Biochemist: The target is a Fur family transcriptional regulator, the peroxide stress response regulator: MTKTRYSKQRELIYENLKARCDHPTAEIIYTELKKDNPSLSLGTVYRNLNFLADAKMIRKLDVGQTIVHFDADLSAHHHFICNECQQVYDIFYNDEIISNDAQRQTDHRIEKTDLVFSGTCKNCLKN

The starting binder is a nanobody: QVQLVESGGGLVQAGGSLRLSCGASGTTFILNTMGWYRQASGKQRELVASISLRGYAKYADSVKGRFTISRDNAKNTVYLQMNSLKPEDTAVYYCKAYLVTFEGSYDYWGQGTQVTVSS

Backbone model:
């Protein structure tokens, strides 16, 4: 009985995350979904996001922030963090040259490159 | 069932342009990765371009700078803008989509649309 309800809520959360252009926190997803789903709790949103991440359907973003951000786009891409507003942005940067240079300097096999840039975003630069 | 329908193919002179569209029906779920493949006569089907949920695009080397892939997630539609077409681009172009659900992961293919580039 409760599994069917949880599965519908998980689908709702996953489709919300797939439709987005940002990198939301659980609280942001909850605030948006609660408008049309009054019984939804923040705890339920967290549990379903963690389930989706454990199932490799979404990614938890480890971008050096204390609050976890989520991304349904599993493609290889990199991130920028604004130090002023803490907004997380995508950077679609081809890291092939940097990764190949690093590979030449080590006997390890490099299998993944995650670049995180930080600074002041375009919006914060205007003010 | 999910069905992909391509449109926009045809005959065009070298140097010309075409825009392919592929719409999905039979689902309310947003498709994950979408893309275009092509198969020239006597050759293997090859990736032309793919695009992720948020718009990260990858291209075959032979089309970089000439082709642009884009998508509209609200319509579950993927587009391929083909500029500076060459006779070597002549092929049947297939739409592909990837869907992830809790019941499994699924690949869907369109029927294909012919693109012919005359010299």
């Amino acid at each position: 009985m409760t599994k069917t309800r949880y599965s519908k809520q998980r689908e709702l959360i996953y489709e919300n995350l797939k439709a987005r252009c940002d990198h939301p926190t659980a609280e942001i997803i909850y605030t948006e979904l609660k408008k049309d789903n009054p019984s939804l709790s923040l705890g339920t949103v967290y549990r379903n996001l963690n389930f989706l991440a454990d199932a490799k359907m979404i990614r938890k973003l480890d971008v050096g922030q204390t609050i976890v951000h989520f991304d349904a786009d599993l493609s290889a891409h990199h991130h920028f963090i604004c130090n002023e507003c803490q907004q997380v942005y995508d950077i679609f940067y081809n890291d092939e040259i940097i990764s190949n240079d690093a590979q030449r300097q080590t006997d390890h096999r490099i299998e993944k490159t995650d670049l995180v840039f930080s600074g002041t975003c375009k919006n914060c630069l205007k003010n | 069932q999910v069905q992909l329908v391509e449109s926009g193919g045809g005959l065009v002179q070298a140097g010309g342009s075409l825009r392919l569209s592929c719409g999905a029906s039979g689902t309310t779920f947003i498709l994950n990765t979408m893309g275009w493949y092509r198969q020239a006569s006597g050759k293997q089907r090859e990736l032309v371009a793919s695009i992720s949920l948020r718009g990260y695009a990858k291209y075959a080397d032979s089309v970089k700078g000439r082709f642009t892939i884009s998508r509209d997630n609200a319509k579950n539609t993927v587009y391929l803008q083909m500029n500076s077409l060459k006779p070597e681009d002549t092929a049947v172009y297939y739409c592909k989509a990837y869907l992830v659900t809790f019941e499994g992961s699924y690949d869907y293919w369109g029927q294909g649309t012919q693109v012919t580039v005359s010299s």

Numbering runs sequentially along each chain. Where do they meet?

Structural biologist: The site includes a helical face around target E11, Y14 and K18, and a neighboring patch, mostly loops, bearing the acidic D71, D73 and D90. All structures and binding changes here are computed, with none confirmed by measurement. The reference is the best design so far.

Biochemist: What is the expected binding outcome of L53V/F102L?

Structural biologist: Probably diminished binding. In the reference, binder L53 in CDR2 rests against target K18, A72 and D73, while binder F102 in CDR3 covers target R10, E11, L52 and M57. Both side chains shrink, but the mutant cannot be placed reliably, leaving the cause open.

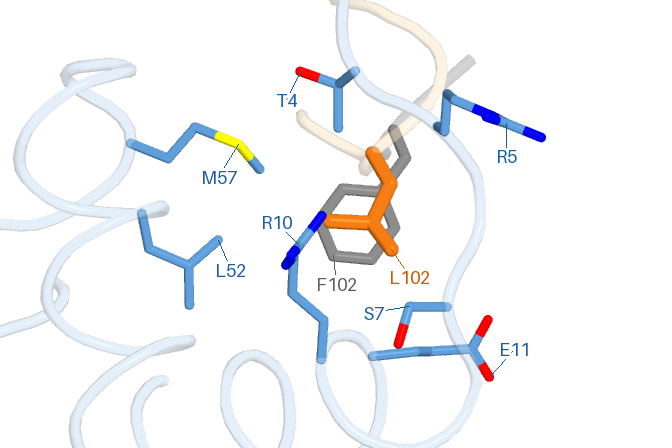
F102L near target R10, E11, L52 and M57, with the old side chain gray, the new one orange and target residues blue. The close-ups each come from a single predicted structure, whose polar contacts are dashed; a bond that most other predictions lack is treated as absent in the text.

Biochemist: In what direction, if any, would F102L alone move binding?

Structural biologist: Upward, by prediction, so it becomes the reference. Leucine leaves target L52 but keeps R10, E11 and M57. Binder N32 and the V100 backbone gain hydrogen bonds to target K18, and V100 meets target Y14, perhaps because less bulk lets the loop settle. This implicates L53V in the previous loss.

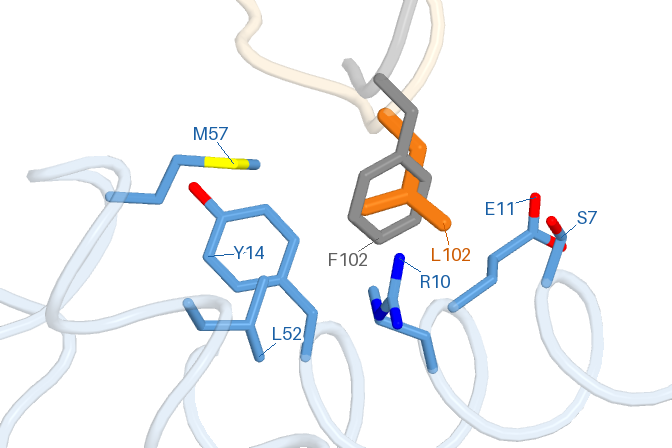
F102L among target R10, E11, Y14, L52 and M57.

Biochemist: Where does L53K land relative to the reference?

Structural biologist: Far below it in predicted binding. No dependable pose emerges, but replacing leucine's hydrophobic contact with a positive charge beside target K18 is plausibly repulsive.

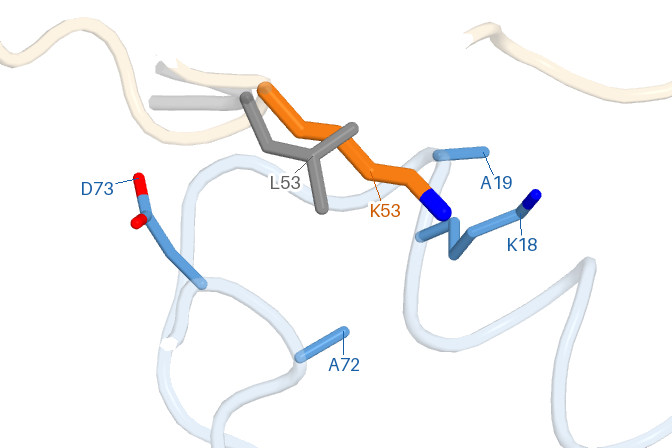
L53K overlaid on the reference pose, with target K18, A19, A72 and D73.

Biochemist: Good or bad for binding: G55H?

Structural biologist: Neither, as modelled, so the reference stands. This CDR2 glycine only grazes target D73, and histidine finds no lasting partner. Binder R54 trades its salt bridge with target D71 for hydrogen bonds to the backbone of target C21 and D22.

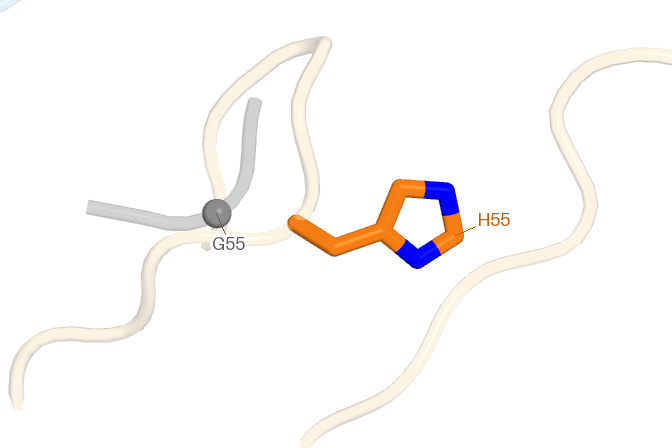
G55H, with no target residue close enough to be drawn.

Biochemist: Can you tell me how binding shifts, if at all, with S52H/G55Y?

Structural biologist: It is predicted to shift sharply downward. Binder S52 in CDR2 hydrogen-bonds to target D73, and a ring may not fit there. Without a trustworthy pose or separate mutants, neither mutation can take the blame.

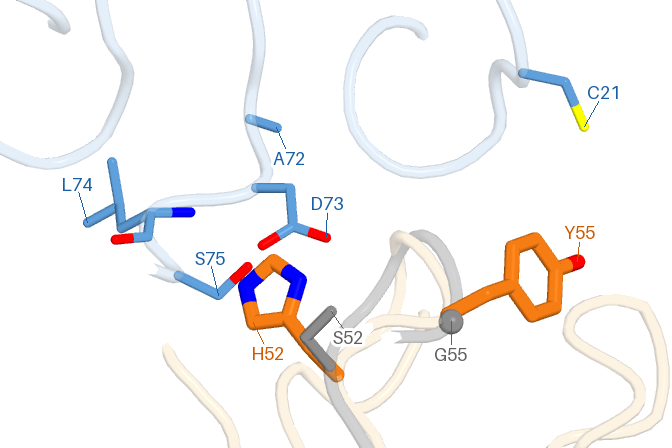
S52H/G55Y overlaid on the reference pose, near target A72, D73 and S75.

Biochemist: What happens to binding if we go with L53F/L102Y?

Structural biologist: Predicted binding gets much weaker. Aromatic rings replace the leucine against target K18, A72 and D73 and the one against target R10, E11 and M57. Either could crowd the interface, though the mutant's placement is uncertain.

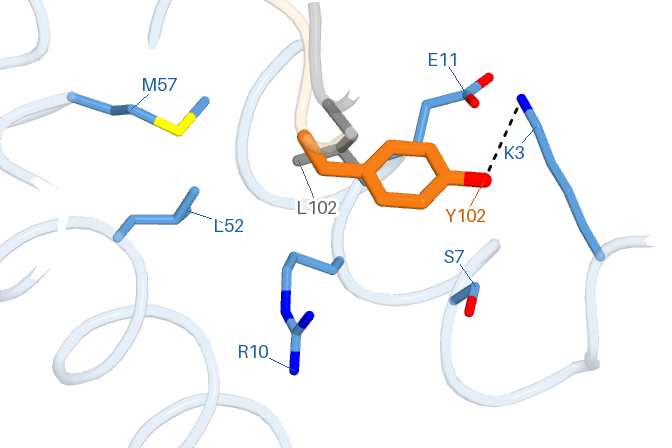
L102Y near target R10, E11, L52 and M57.

Biochemist: What outcome should we expect from F29L?

Structural biologist: Probably unchanged binding, and it is not kept. In CDR1, leucine lies against target E11 and E15 just as phenylalanine does, so the ring seems dispensable. Elsewhere, hydrogen bonds to target K18 and R20 are lost, while one to H23 appears.

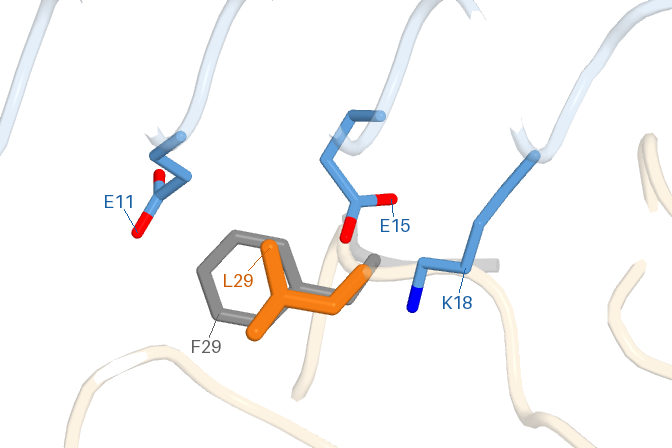
F29L beside target E11, E15 and K18.

Biochemist: Which way, if any, would R54H/Y56Q move binding?

Structural biologist: Strongly upward in the prediction, and both CDR2 mutations join the reference. Binder R54 forms a salt bridge with target D71. Histidine instead hydrogen-bonds to target D71 and D90 and nestles against C21, H23 and D90, while links to R20 and D73 persist. A compact polar ring seems to suit this acidic pocket.

Binder Q56 keeps tyrosine's contact with target F92, adds S75 and H77, and hydrogen-bonds to the A76 backbone. Either mutation or both could supply the gain.

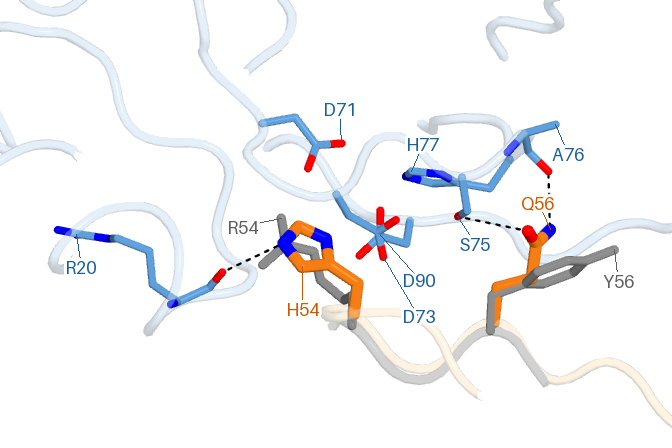
R54H/Y56Q with target R20, D71, D73, S75, A76, H77 and D90.

Biochemist: Where does H54S/E103S land against that reference?

Structural biologist: Far below it, as computed, with no reliable pose. Binder E103 in CDR3 only brushes target M1 and K3, so losing histidine's network around target D71 and D90 is the likelier cause, though that is an inference.

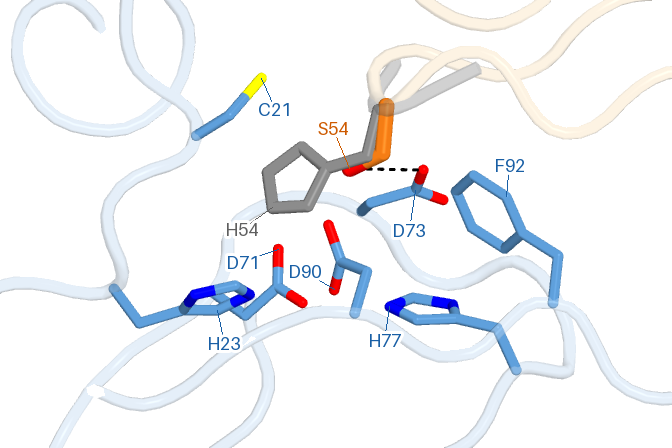
H54S among target C21, H23, D71, D73 and D90.

Biochemist: Is F29L/G55H/E103S good or bad for binding?

Structural biologist: Good, by prediction, and all three carry forward. Binder L29 still lies on target E11 and E15, binder H55 only skims the surface, and S103 has no steady partner. Binder S52 even loses a hydrogen bond to target S75, and binder L102 leaves target M57. The contacts don't explain the gain.

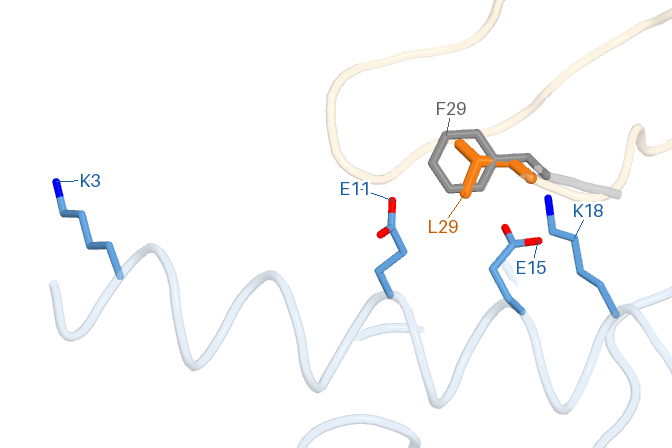
F29L with target K3, E11, E15 and K18.

Biochemist: How does binding shift, if at all, with I30Q?

Structural biologist: Steeply downward in the model. This CDR1 position keeps its backbone hydrogen bonds to target E15 and K18 and still leans on K18, but loses A19. Polar glutamine is presumably a poor substitute for isoleucine against that methyl group.

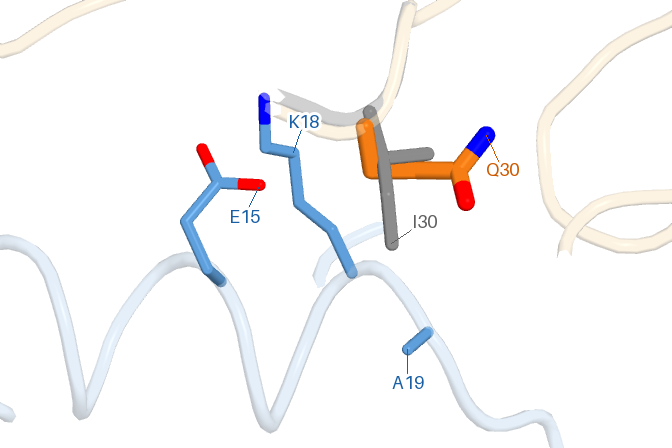
I30Q beside target E15, K18 and A19.

Biochemist: What happens if we go with H54S/H55G?

Structural biologist: Computed binding gets much weaker. Binder S54 hydrogen-bonds to target D73 and touches F92, but gives up histidine's contacts with R20, C21, H23, D71 and D90. Binder position 55 is peripheral either way, and its earlier lone swap makes little difference, which points to serine underfilling the pocket.

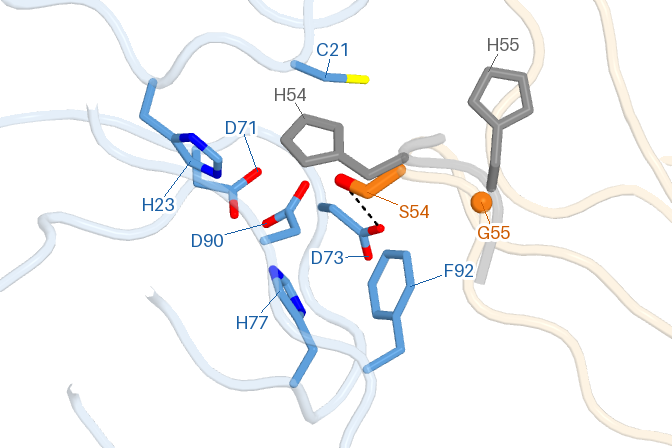
H54S/H55G near target C21, H23, D71, D73, D90 and F92.

Biochemist: What is the expected outcome of I30E/H54Y/Q56W?

Structural biologist: Probably greatly diminished binding. With no credible pose, I can only suggest causes: glutamate brings negative charge near target E15, tyrosine may overfill histidine's pocket, and tryptophan removes the amide suited to hydrogen bonding with target S75 and A76.

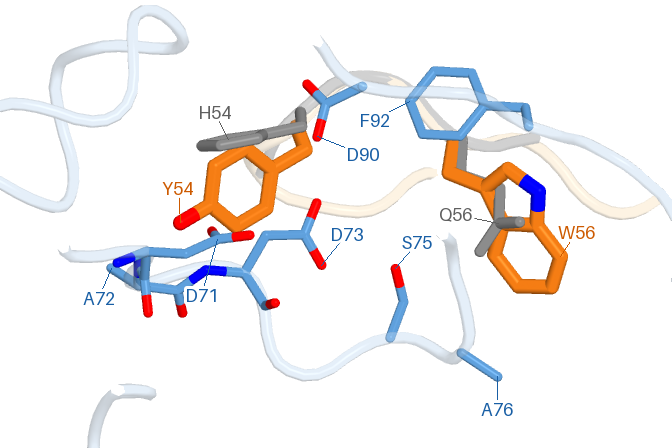
H54Y/Q56W overlaid on the reference pose, near target D71, S75, A76, D90 and F92.

Biochemist: In what direction, if any, would L53G/H54Y/V100M take binding?

Structural biologist: Far downward, the prediction says. Glycine removes the side chain lying on target K18 and A72, and tyrosine enlarges the ring by target D71. In CDR3, methionine replaces a compact valine against target Y14 and M57. The pose is unresolved, and the effects cannot be separated.

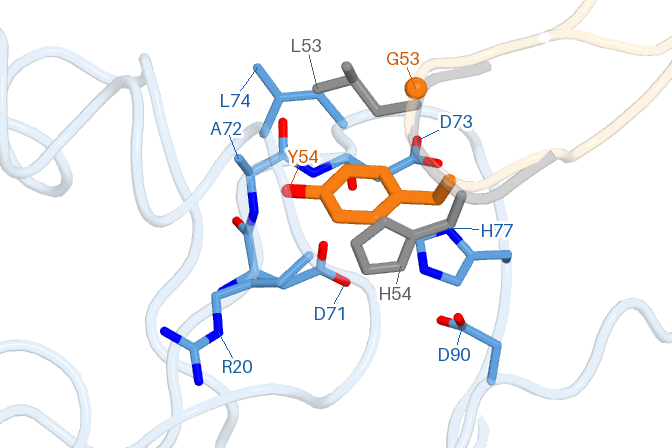
L53G/H54Y overlaid on the reference pose, near target D71, A72, D73 and D90.

Biochemist: Where does L29F/H54P/L102P land?

Structural biologist: Far below the reference in predicted binding, without a convincing pose. Phenylalanine at binder position 29 is tolerated earlier, so suspicion falls on the prolines. One removes histidine's polar ring and backbone NH near target D73. The other replaces the leucine on target R10 and E11 and may distort CDR3.

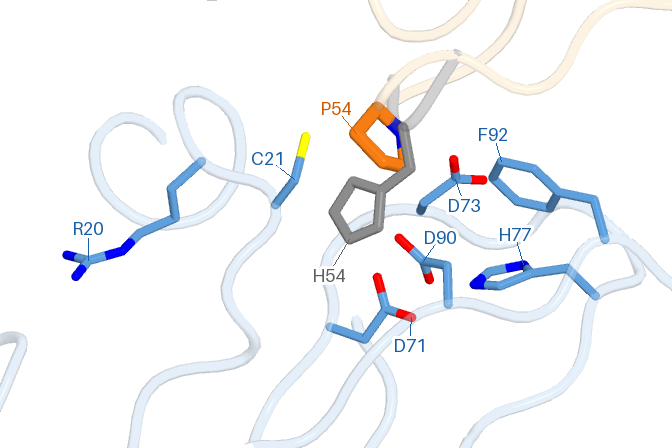
H54P overlaid on the reference pose, near target R20, D71, D73 and D90.

Biochemist: Which design comes out best overall?

Structural biologist: The one carrying F29L/R54H/G55H/Y56Q/F102L/E103S, which has a confidently modelled interface and is predicted to bind far better than the start: QVQLVESGGGLVQAGGSLRLSCGASGTTLILNTMGWYRQASGKQRELVASISLHHQAKYADSVKGRFTISRDNAKNTVYLQMNSLKPEDTAVYYCKAYLVTLSGSYDYWGQGTQVTVSS

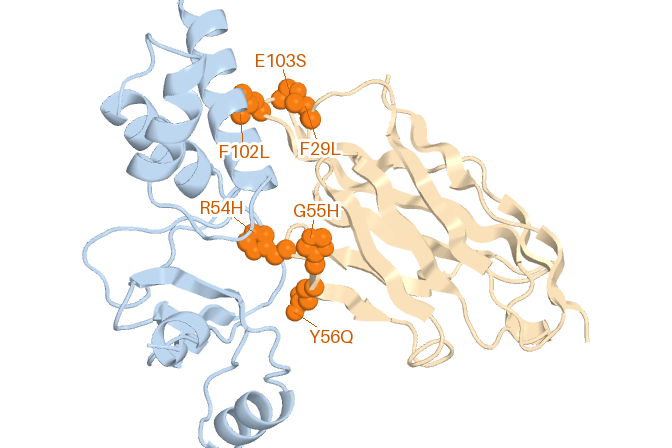
The whole final complex, with the target pale blue, the binder pale orange and side chains that differ from the start as orange spheres.

Biochemist: So what does this target want from a binder?

Structural biologist: At the loop patch, the predictions favor modestly sized hydrogen-bonding side chains in CDR2: binder H54 at target D71 and D90, binder S52 at target D73, and binder Q56 at target S75 and A76.

Along the helical face they favor aliphatic ones: binder I30 on target K18 and A19, binder L53 on target K18 and A72, binder V100 on target Y14 and M57, and binder L102 on target R10 and E11. Binder position 29 accepts leucine or phenylalanine, and 55 glycine or histidine.

They disfavor glutamine at binder position 30 and lysine or valine at 53. On less direct evidence from combined mutations, they also argue against serine, tyrosine or proline at 54, bulky rings at 52, 53 or 56, and tyrosine or proline at 102.